Scientist: The target is a MazF family transcriptional regulator from unclassified Candidatus Altiarchaeales, possibly one domain of it: MSTDYMQKDILLVKFPFTDFQGFKKRPVIVISNDEYNSKTLDLVVCAITSNLSYKDYSVLISNDDLDDGYLIKESLIKTSHIATISKRIVIKKIASLNDEKFKEVKENLRLLFKLSGADDKDTSQEGDD

The starting design is a 63-residue minibinder: DLSEEEKKRLIRIFYFIAKRNLKTTIEFAKFAKKQGNEKLLKIFIDQIYDLIKQLKALIKKMQ

The predicted pose of the binder on its target:
């Protein structure tokens, strides 16, 4: 099937049980851009959890933050839990995050990796190519 | 409900997903260590151990 999953889509995906007798269903949010999404069988995603006790590097979301669909519970997007997954384990799209809230996700990712969005010009070239 | 052939295919898909994510999460941990961010380093190390545990179980199921 053609799959046009887009950045900011919240998807339900298959996740293996510990003993691999079956799978459980887990929500994720697509963070990869749509050029990547259209050209590959893969998506880059962040995990979503309804366990609100781990707030570090996370973005709190509720139904008010969605353009489409719904969440059963208030949830955290765990921006420190990044994975590449196959579209073949996607069960369905369940929601779409709005642009305002996705800006928070992007900012958390930028800060997590110390990516430039602020002035980093004093330049140390400590790293290699 | 999954057939046995569907289960075997799914196990192989999970294996390749876990193997790829182990590689990238190791790079994330290296980055966190280089930045001196001990909290983030611990987060990625914990993810690495989970992925290794998943890989061991998946390899056993494929044999």

How does it sit on the target?

Colleague: Every structure and outcome here is computed, not measured. The binder has two helices. On the first, Phe14 lies against target Lys14, Phe15, Pro16, Phe23 and Ile89, Arg20 forms a salt bridge with target Asp42, and Phe28 and Phe31 meet target Phe113. On the second, Lys39 pairs with target Asp56, Leu40 and Ile43 touch target Tyr57, and Gln47 hydrogen-bonds to the backbone of target Ser80.

Scientist: Rate phenylalanine 14 to threonine, with arginine 20 to lysine, as a modification to the binder.

Colleague: Very harmful, most likely, so the start remains the incumbent, our best so far. No reliable bound arrangement emerges. Threonine is probably too small to replace the ring, and lysine may not reproduce arginine's contacts with target Asp42 and Thr84, but this step cannot separate them.

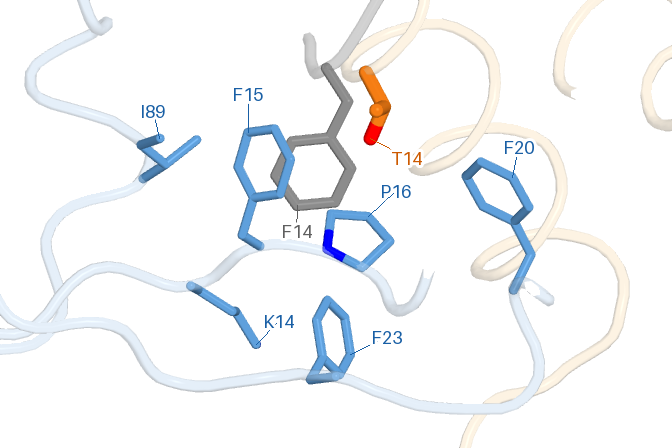
Phenylalanine 14 to threonine, with the old side chain gray, the new one orange, and target residues including Phe15, Pro16 and Ile89 blue. These views use one predicted model apiece and draw its polar contacts as dashes; the text follows the consensus of the predictions, so the two can differ.

Scientist: Classify glutamine 47 to threonine: enhancing, neutral or detrimental?

Colleague: Strongly detrimental to predicted affinity. Glutamine reaches from the second helix to the backbone of target Ser80 and rests against target His81. The shorter, branched threonine presumably cannot span that gap, though the variant's placement is too uncertain to tell.

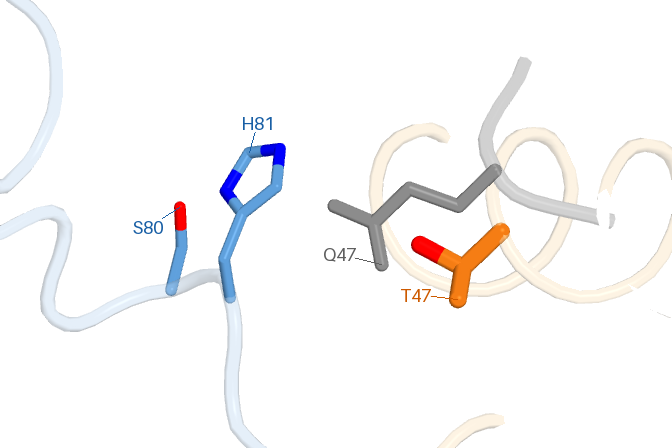
Glutamine 47 to threonine, beside target Ser80 and His81.

Scientist: Is the isoleucine 13 to threonine variant better, worse or the same?

Colleague: Better, as modelled, and it becomes the incumbent. On the first helix, isoleucine leans on target Arg88, whereas threonine only grazes target Ile89. A smaller, polar group may be more comfortable beside a charged arginine, but the contacts alone don't explain the gain.

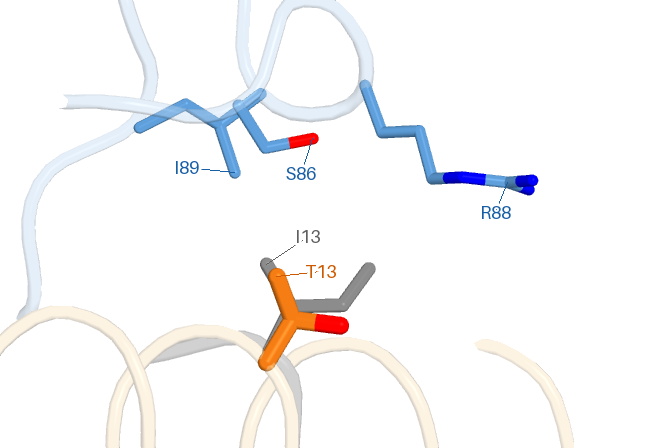
Isoleucine 13 to threonine, near target Ser86, Arg88 and Ile89.

Scientist: Would ordering phenylalanine 14 to leucine give me a better binder?

Colleague: No, a far worse one is predicted, with no dependable placement on the target. Leucine is still hydrophobic, which suggests that the patch around target Pro16 and Ile89 needs the breadth and flatness of a ring as well.

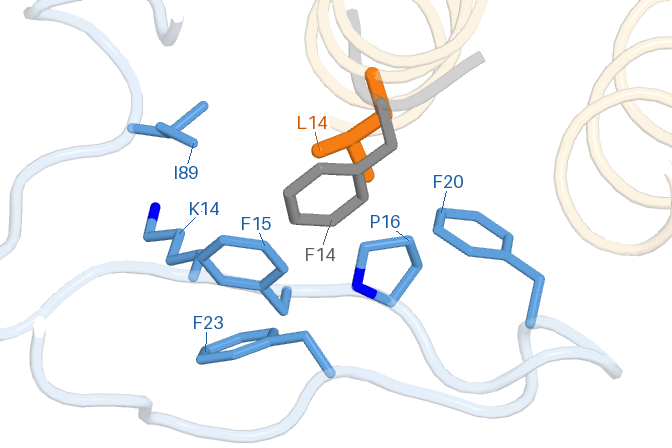
Phenylalanine 14 to leucine, among target Lys14, Phe15, Pro16, Phe20, Phe23 and Ile89.

Scientist: Is phenylalanine 28 to leucine a gain-of-affinity mutation?

Colleague: No, computed affinity is about unchanged, and the incumbent stays. Leucine keeps the contact with target Phe113 but loses target Ile82, and binder Gln35 loses its hydrogen bond to target Lys14's distant counterpart, Lys114. A medium-sized hydrophobic side chain seems sufficient here.

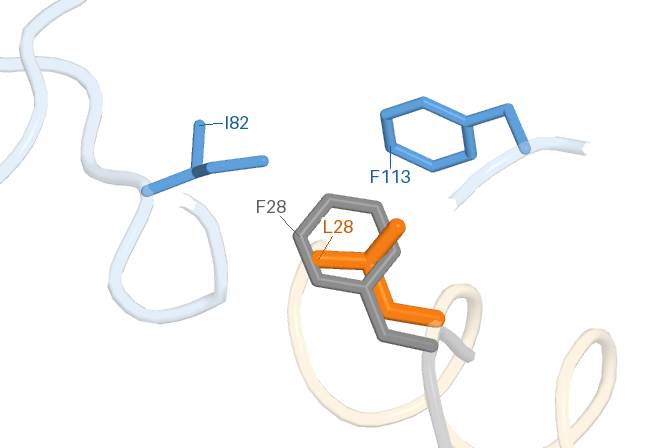
Phenylalanine 28 to leucine, with target Ile82 and Phe113.

Scientist: Explain what that same mutation does together with glutamine 47 to glycine.

Colleague: The pair severely impairs predicted binding. Leu28 still meets target Phe113, but glycine gives up target Ser80 and His81. Elsewhere, binder Gln35 and Asn37 switch hydrogen-bond partners, and Leu10 leaves target Lys14. Since Leu28 alone is tolerated, glycine is the likely cause, removing contacts and perhaps loosening the helix.

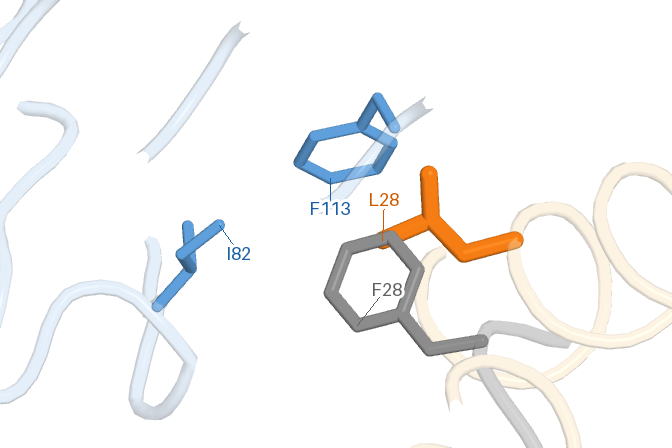
Phenylalanine 28 to leucine in this double mutant, with target Ile82 and Phe113.

Scientist: How would you rate phenylalanine 14 to tyrosine with leucine 58 to valine?

Colleague: Neutral in the predictions, so neither is kept. Tyrosine holds on to target Pro16, Phe23 and Ile89, though not target Lys14 or Phe15, so its ring apparently preserves enough packing. Position 58, on the second helix, makes no lasting contact with either side chain.

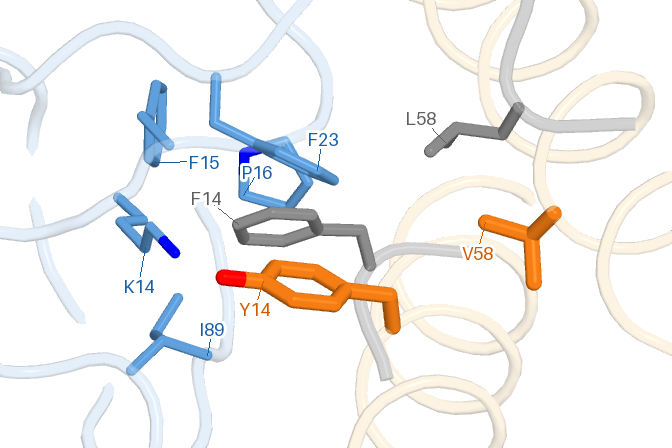
Phenylalanine 14 to tyrosine and leucine 58 to valine, with target residues including Pro16, Phe23 and Ile89.

Scientist: Classify phenylalanine 14 to tyrosine paired with lysine 61 to glutamate.

Colleague: Detrimental to modelled affinity. Tyrosine now touches only target Pro16 and Ile89, and binder Leu10 loses target Lys14 and Phe23. Near the binder's end, Lys61 merely brushes target Gln21 in the incumbent, while glutamate lies against target Phe20. Thinner packing along the first helix may be the cost, but neither mutation is tested alone.

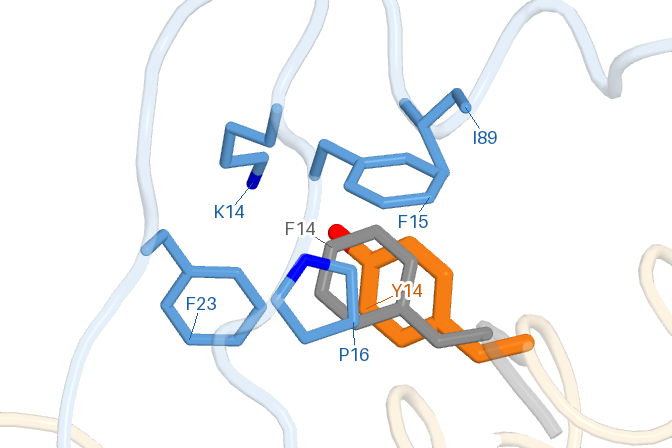
Phenylalanine 14 to tyrosine, near target Lys14, Phe15, Pro16, Phe23 and Ile89.

Scientist: Is arginine 9 to glutamate with lysine 61 to leucine better than the incumbent, worse or the same?

Colleague: Better, by prediction, and both join Thr13. Leucine settles against target Phe20, a natural partner for a nonpolar side chain. Position 9, on the first helix, has no stable contact before or after, though a negative charge might suit the area around target Arg88. The credit belongs to the pair.

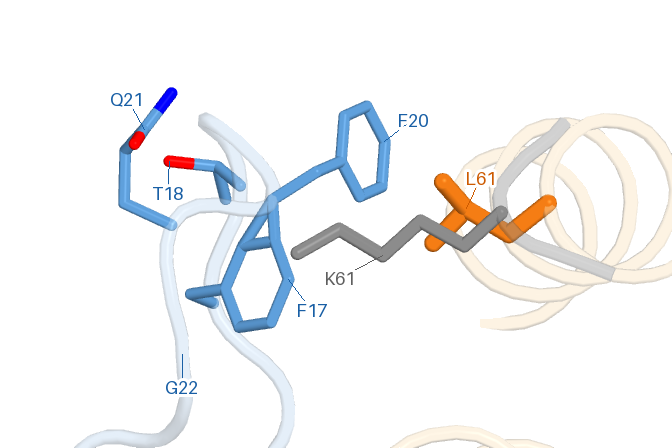
Lysine 61 to leucine, by the target loop containing Phe17, Phe20 and Gln21.

Scientist: Would arginine 20 to tyrosine plus isoleucine 43 to methionine give me a better binder?

Colleague: No, expect a worse one. Tyrosine stays against target Thr84 but cannot form the salt bridge to target Asp42. Methionine keeps target Tyr57 and adds target Asp56. The lost charge pair plausibly outweighs that extra packing, though methionine could also contribute.

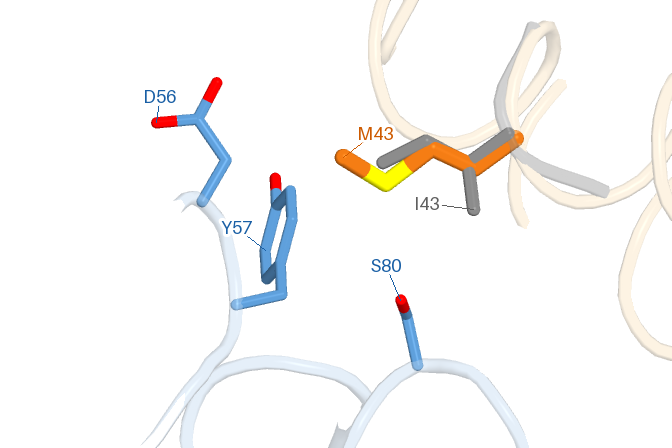
Isoleucine 43 to methionine, near target Asp56, Tyr57 and Ser80.

Scientist: Does phenylalanine 14 to asparagine with lysine 39 to histidine gain affinity?

Colleague: No, it reduces predicted affinity. Of the ring's partners, asparagine retains only target Pro16. Histidine still touches target Asp56, but a hydrogen bond replaces the salt bridge. Either loss could matter, and a new contact between binder Ile17 and target Ile85 evidently doesn't compensate.

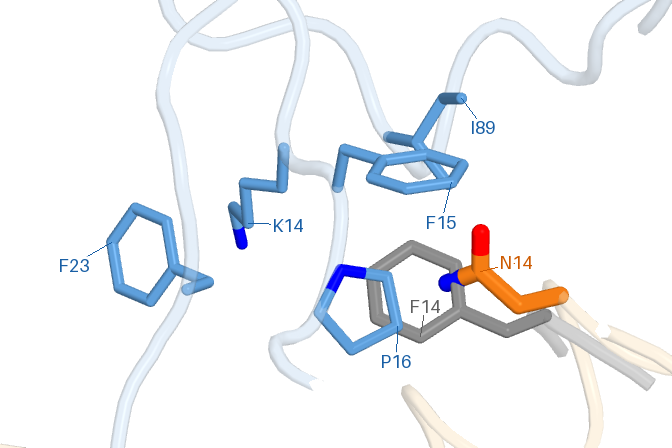
Phenylalanine 14 to asparagine, with target residues including Phe15, Pro16 and Ile89.

Scientist: Explain what isoleucine 17 to glutamine and alanine 57 to methionine do.

Colleague: They enhance computed binding, and both enter the incumbent. On the first helix, position 17 exchanges its contact with target Ile89 for one with target Ile85, plus a hydrogen bond to the backbone of target Ser86. On the second, alanine hardly reaches target Phe20, whereas the long, flexible methionine lies along target Pro16, Phe17 and Thr18. Either or both could be responsible.

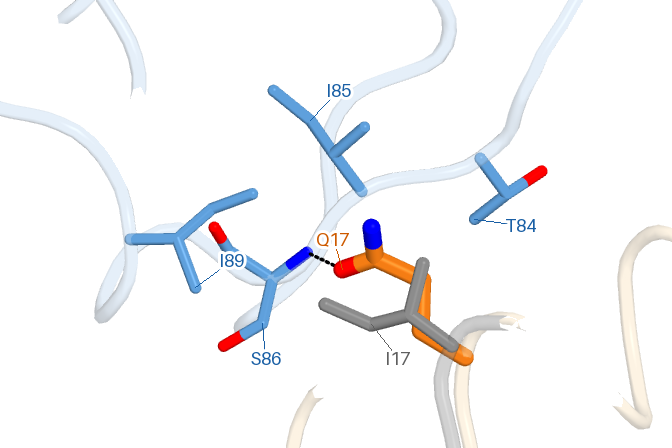
Isoleucine 17 to glutamine, beside target Thr84, Ile85, Ser86 and Ile89.

Scientist: Rate glutamine 17 to lysine.

Colleague: Very harmful, the predictions say. Lysine forms a salt bridge with target Asp42 and touches target Ser86, but loses the backbone hydrogen bond and the packing against target Ile85. A neutral amide seems to fit this strand better, perhaps because binder Arg20 already supplies a positive charge there.

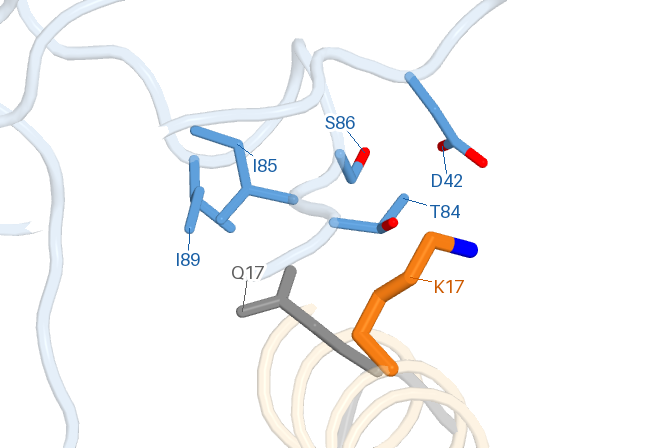
Glutamine 17 to lysine, with target residues including Asp42, Ile85 and Ser86.

Scientist: How do you classify leucine 10 to isoleucine with glutamine 47 to methionine?

Colleague: Detrimental, as computed. On the first helix, isoleucine keeps target Lys14 and adds target Phe23. Methionine still rests on target His81 but has no amide to bond with the backbone of target Ser80. That loss fits the earlier results at 47, although this step doesn't isolate it.

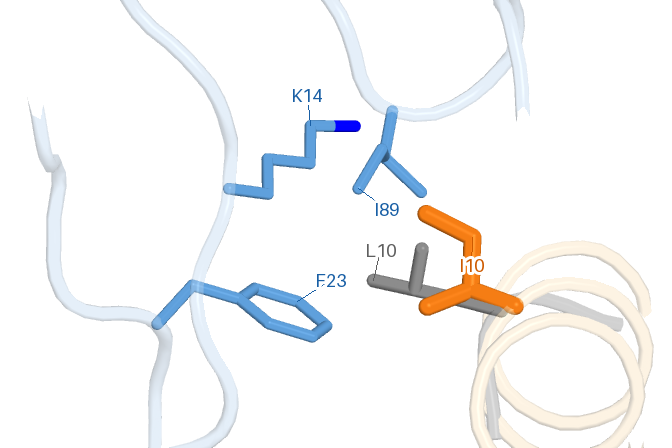
Leucine 10 to isoleucine, near target Lys14, Phe23 and Ile89.

Scientist: Is phenylalanine 28 to leucine with glutamine 47 to arginine better, worse or the same?

Colleague: Worse in predicted binding. Leucine again keeps only target Phe113. Arginine stays against target His81 but bonds to the target backbone at Ile82 instead of Ser80. Leucine alone is neutral in an earlier design, so I infer that arginine's bond is a poor substitute for glutamine's.

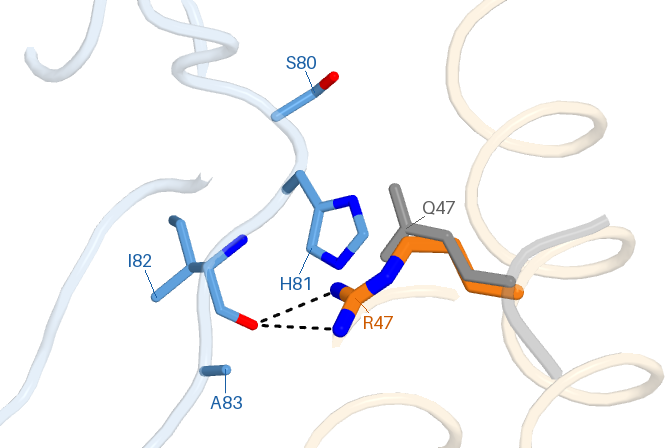
Glutamine 47 to arginine, beside target Ser80, His81, Ile82 and Ala83.

Scientist: Would ordering leucine 40 to serine improve on what I have?

Colleague: No, expect a roughly equivalent binder, so leucine stays. Serine loses target Tyr57 but still touches target Leu112 and hydrogen-bonds to its backbone. Binder Gln35 and Asn37 shift their hydrogen bonds to the backbones of target Phe113 and Leu112. These polar contacts may offset the lost packing.

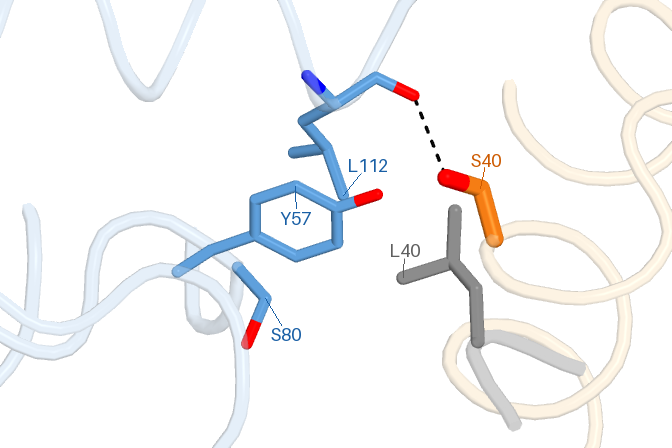
Leucine 40 to serine, near target Tyr57, Ser80 and Leu112.

Scientist: Is leucine 61 to glutamate a gain-of-affinity mutation?

Colleague: No, modelled affinity is about the same, and the incumbent stands. Both side chains lie against target Phe20, glutamate presumably through its methylene groups, although binder Phe14 loses its own contact with that ring. Position 61 apparently need not be strictly hydrophobic.

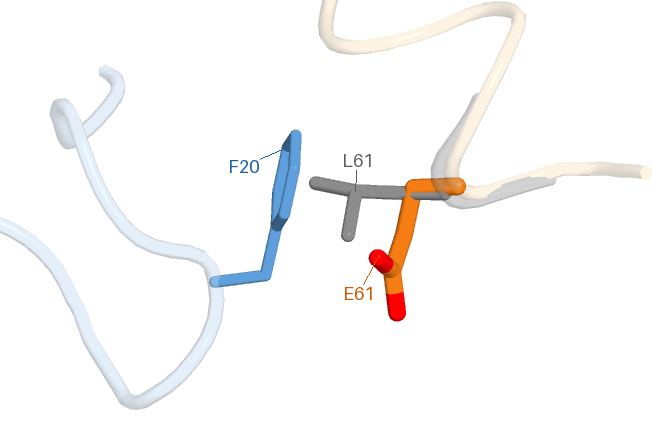
Leucine 61 to glutamate, beside target Phe20.

Scientist: Explain what phenylalanine 28 to threonine with glutamine 47 to arginine does.

Colleague: It greatly impairs predicted binding. Arginine again touches target His81 and bonds to target Ile82 in place of Ser80. Threonine loses target Ile82 and scarcely reaches target Phe113. The leucine version of this pair suffers less against the same incumbent, suggesting that position 28 needs hydrophobic bulk.

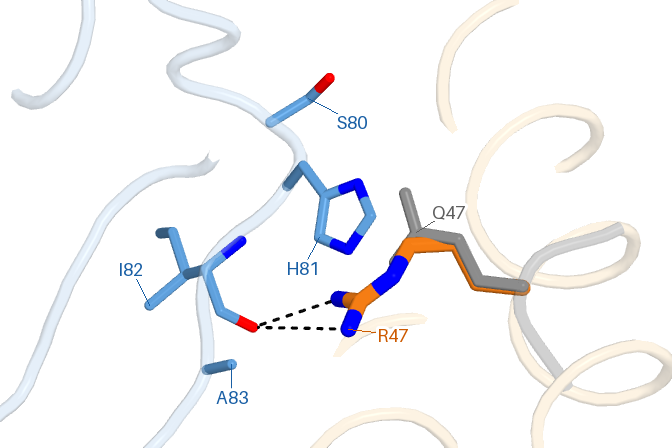
Glutamine 47 to arginine in this pairing, with target Ser80, His81, Ile82 and Ala83.

Scientist: Which design is best overall?

Colleague: The one carrying Glu9, Thr13, Gln17, Met57 and Leu61: DLSEEEKKELIRTFYFQAKRNLKTTIEFAKFAKKQGNEKLLKIFIDQIYDLIKQLKMLIKLMQ

It is predicted to bind far better than the start, with a confidently modelled interface. In this complex, binder Glu9 forms a salt bridge with target Arg88, and binder Ile11, Phe14 and Leu61 gather around target Phe20.

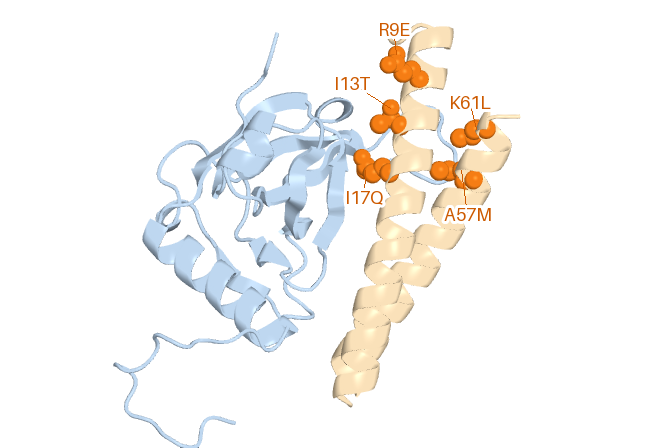
The whole final complex, with the target pale blue, the binder pale orange, and side chains that differ from the start as orange spheres.

Scientist: So what does this target want from a binder?

Colleague: The predictions favor an aromatic ring at binder position 14, against target Pro16 and Ile89, and phenylalanine or leucine at 28, against target Phe113. They favor glutamines at 17 and 47, bonding to the target backbone at Ser86 and Ser80, and threonine over isoleucine at 13. With less certainty, because the mutations come in pairs, they favor Met57 and Leu61 along the target loop from Pro16 to Phe20, and Glu9, Arg20 and Lys39 opposite target Arg88, Asp42 and Asp56. Serine at 40 and glutamate at 61 are tolerated.

They argue against removing the ring at 14, putting lysine at 17, shrinking 28 to threonine, or replacing Gln47, since every variant that changes that glutamine is predicted to bind less well.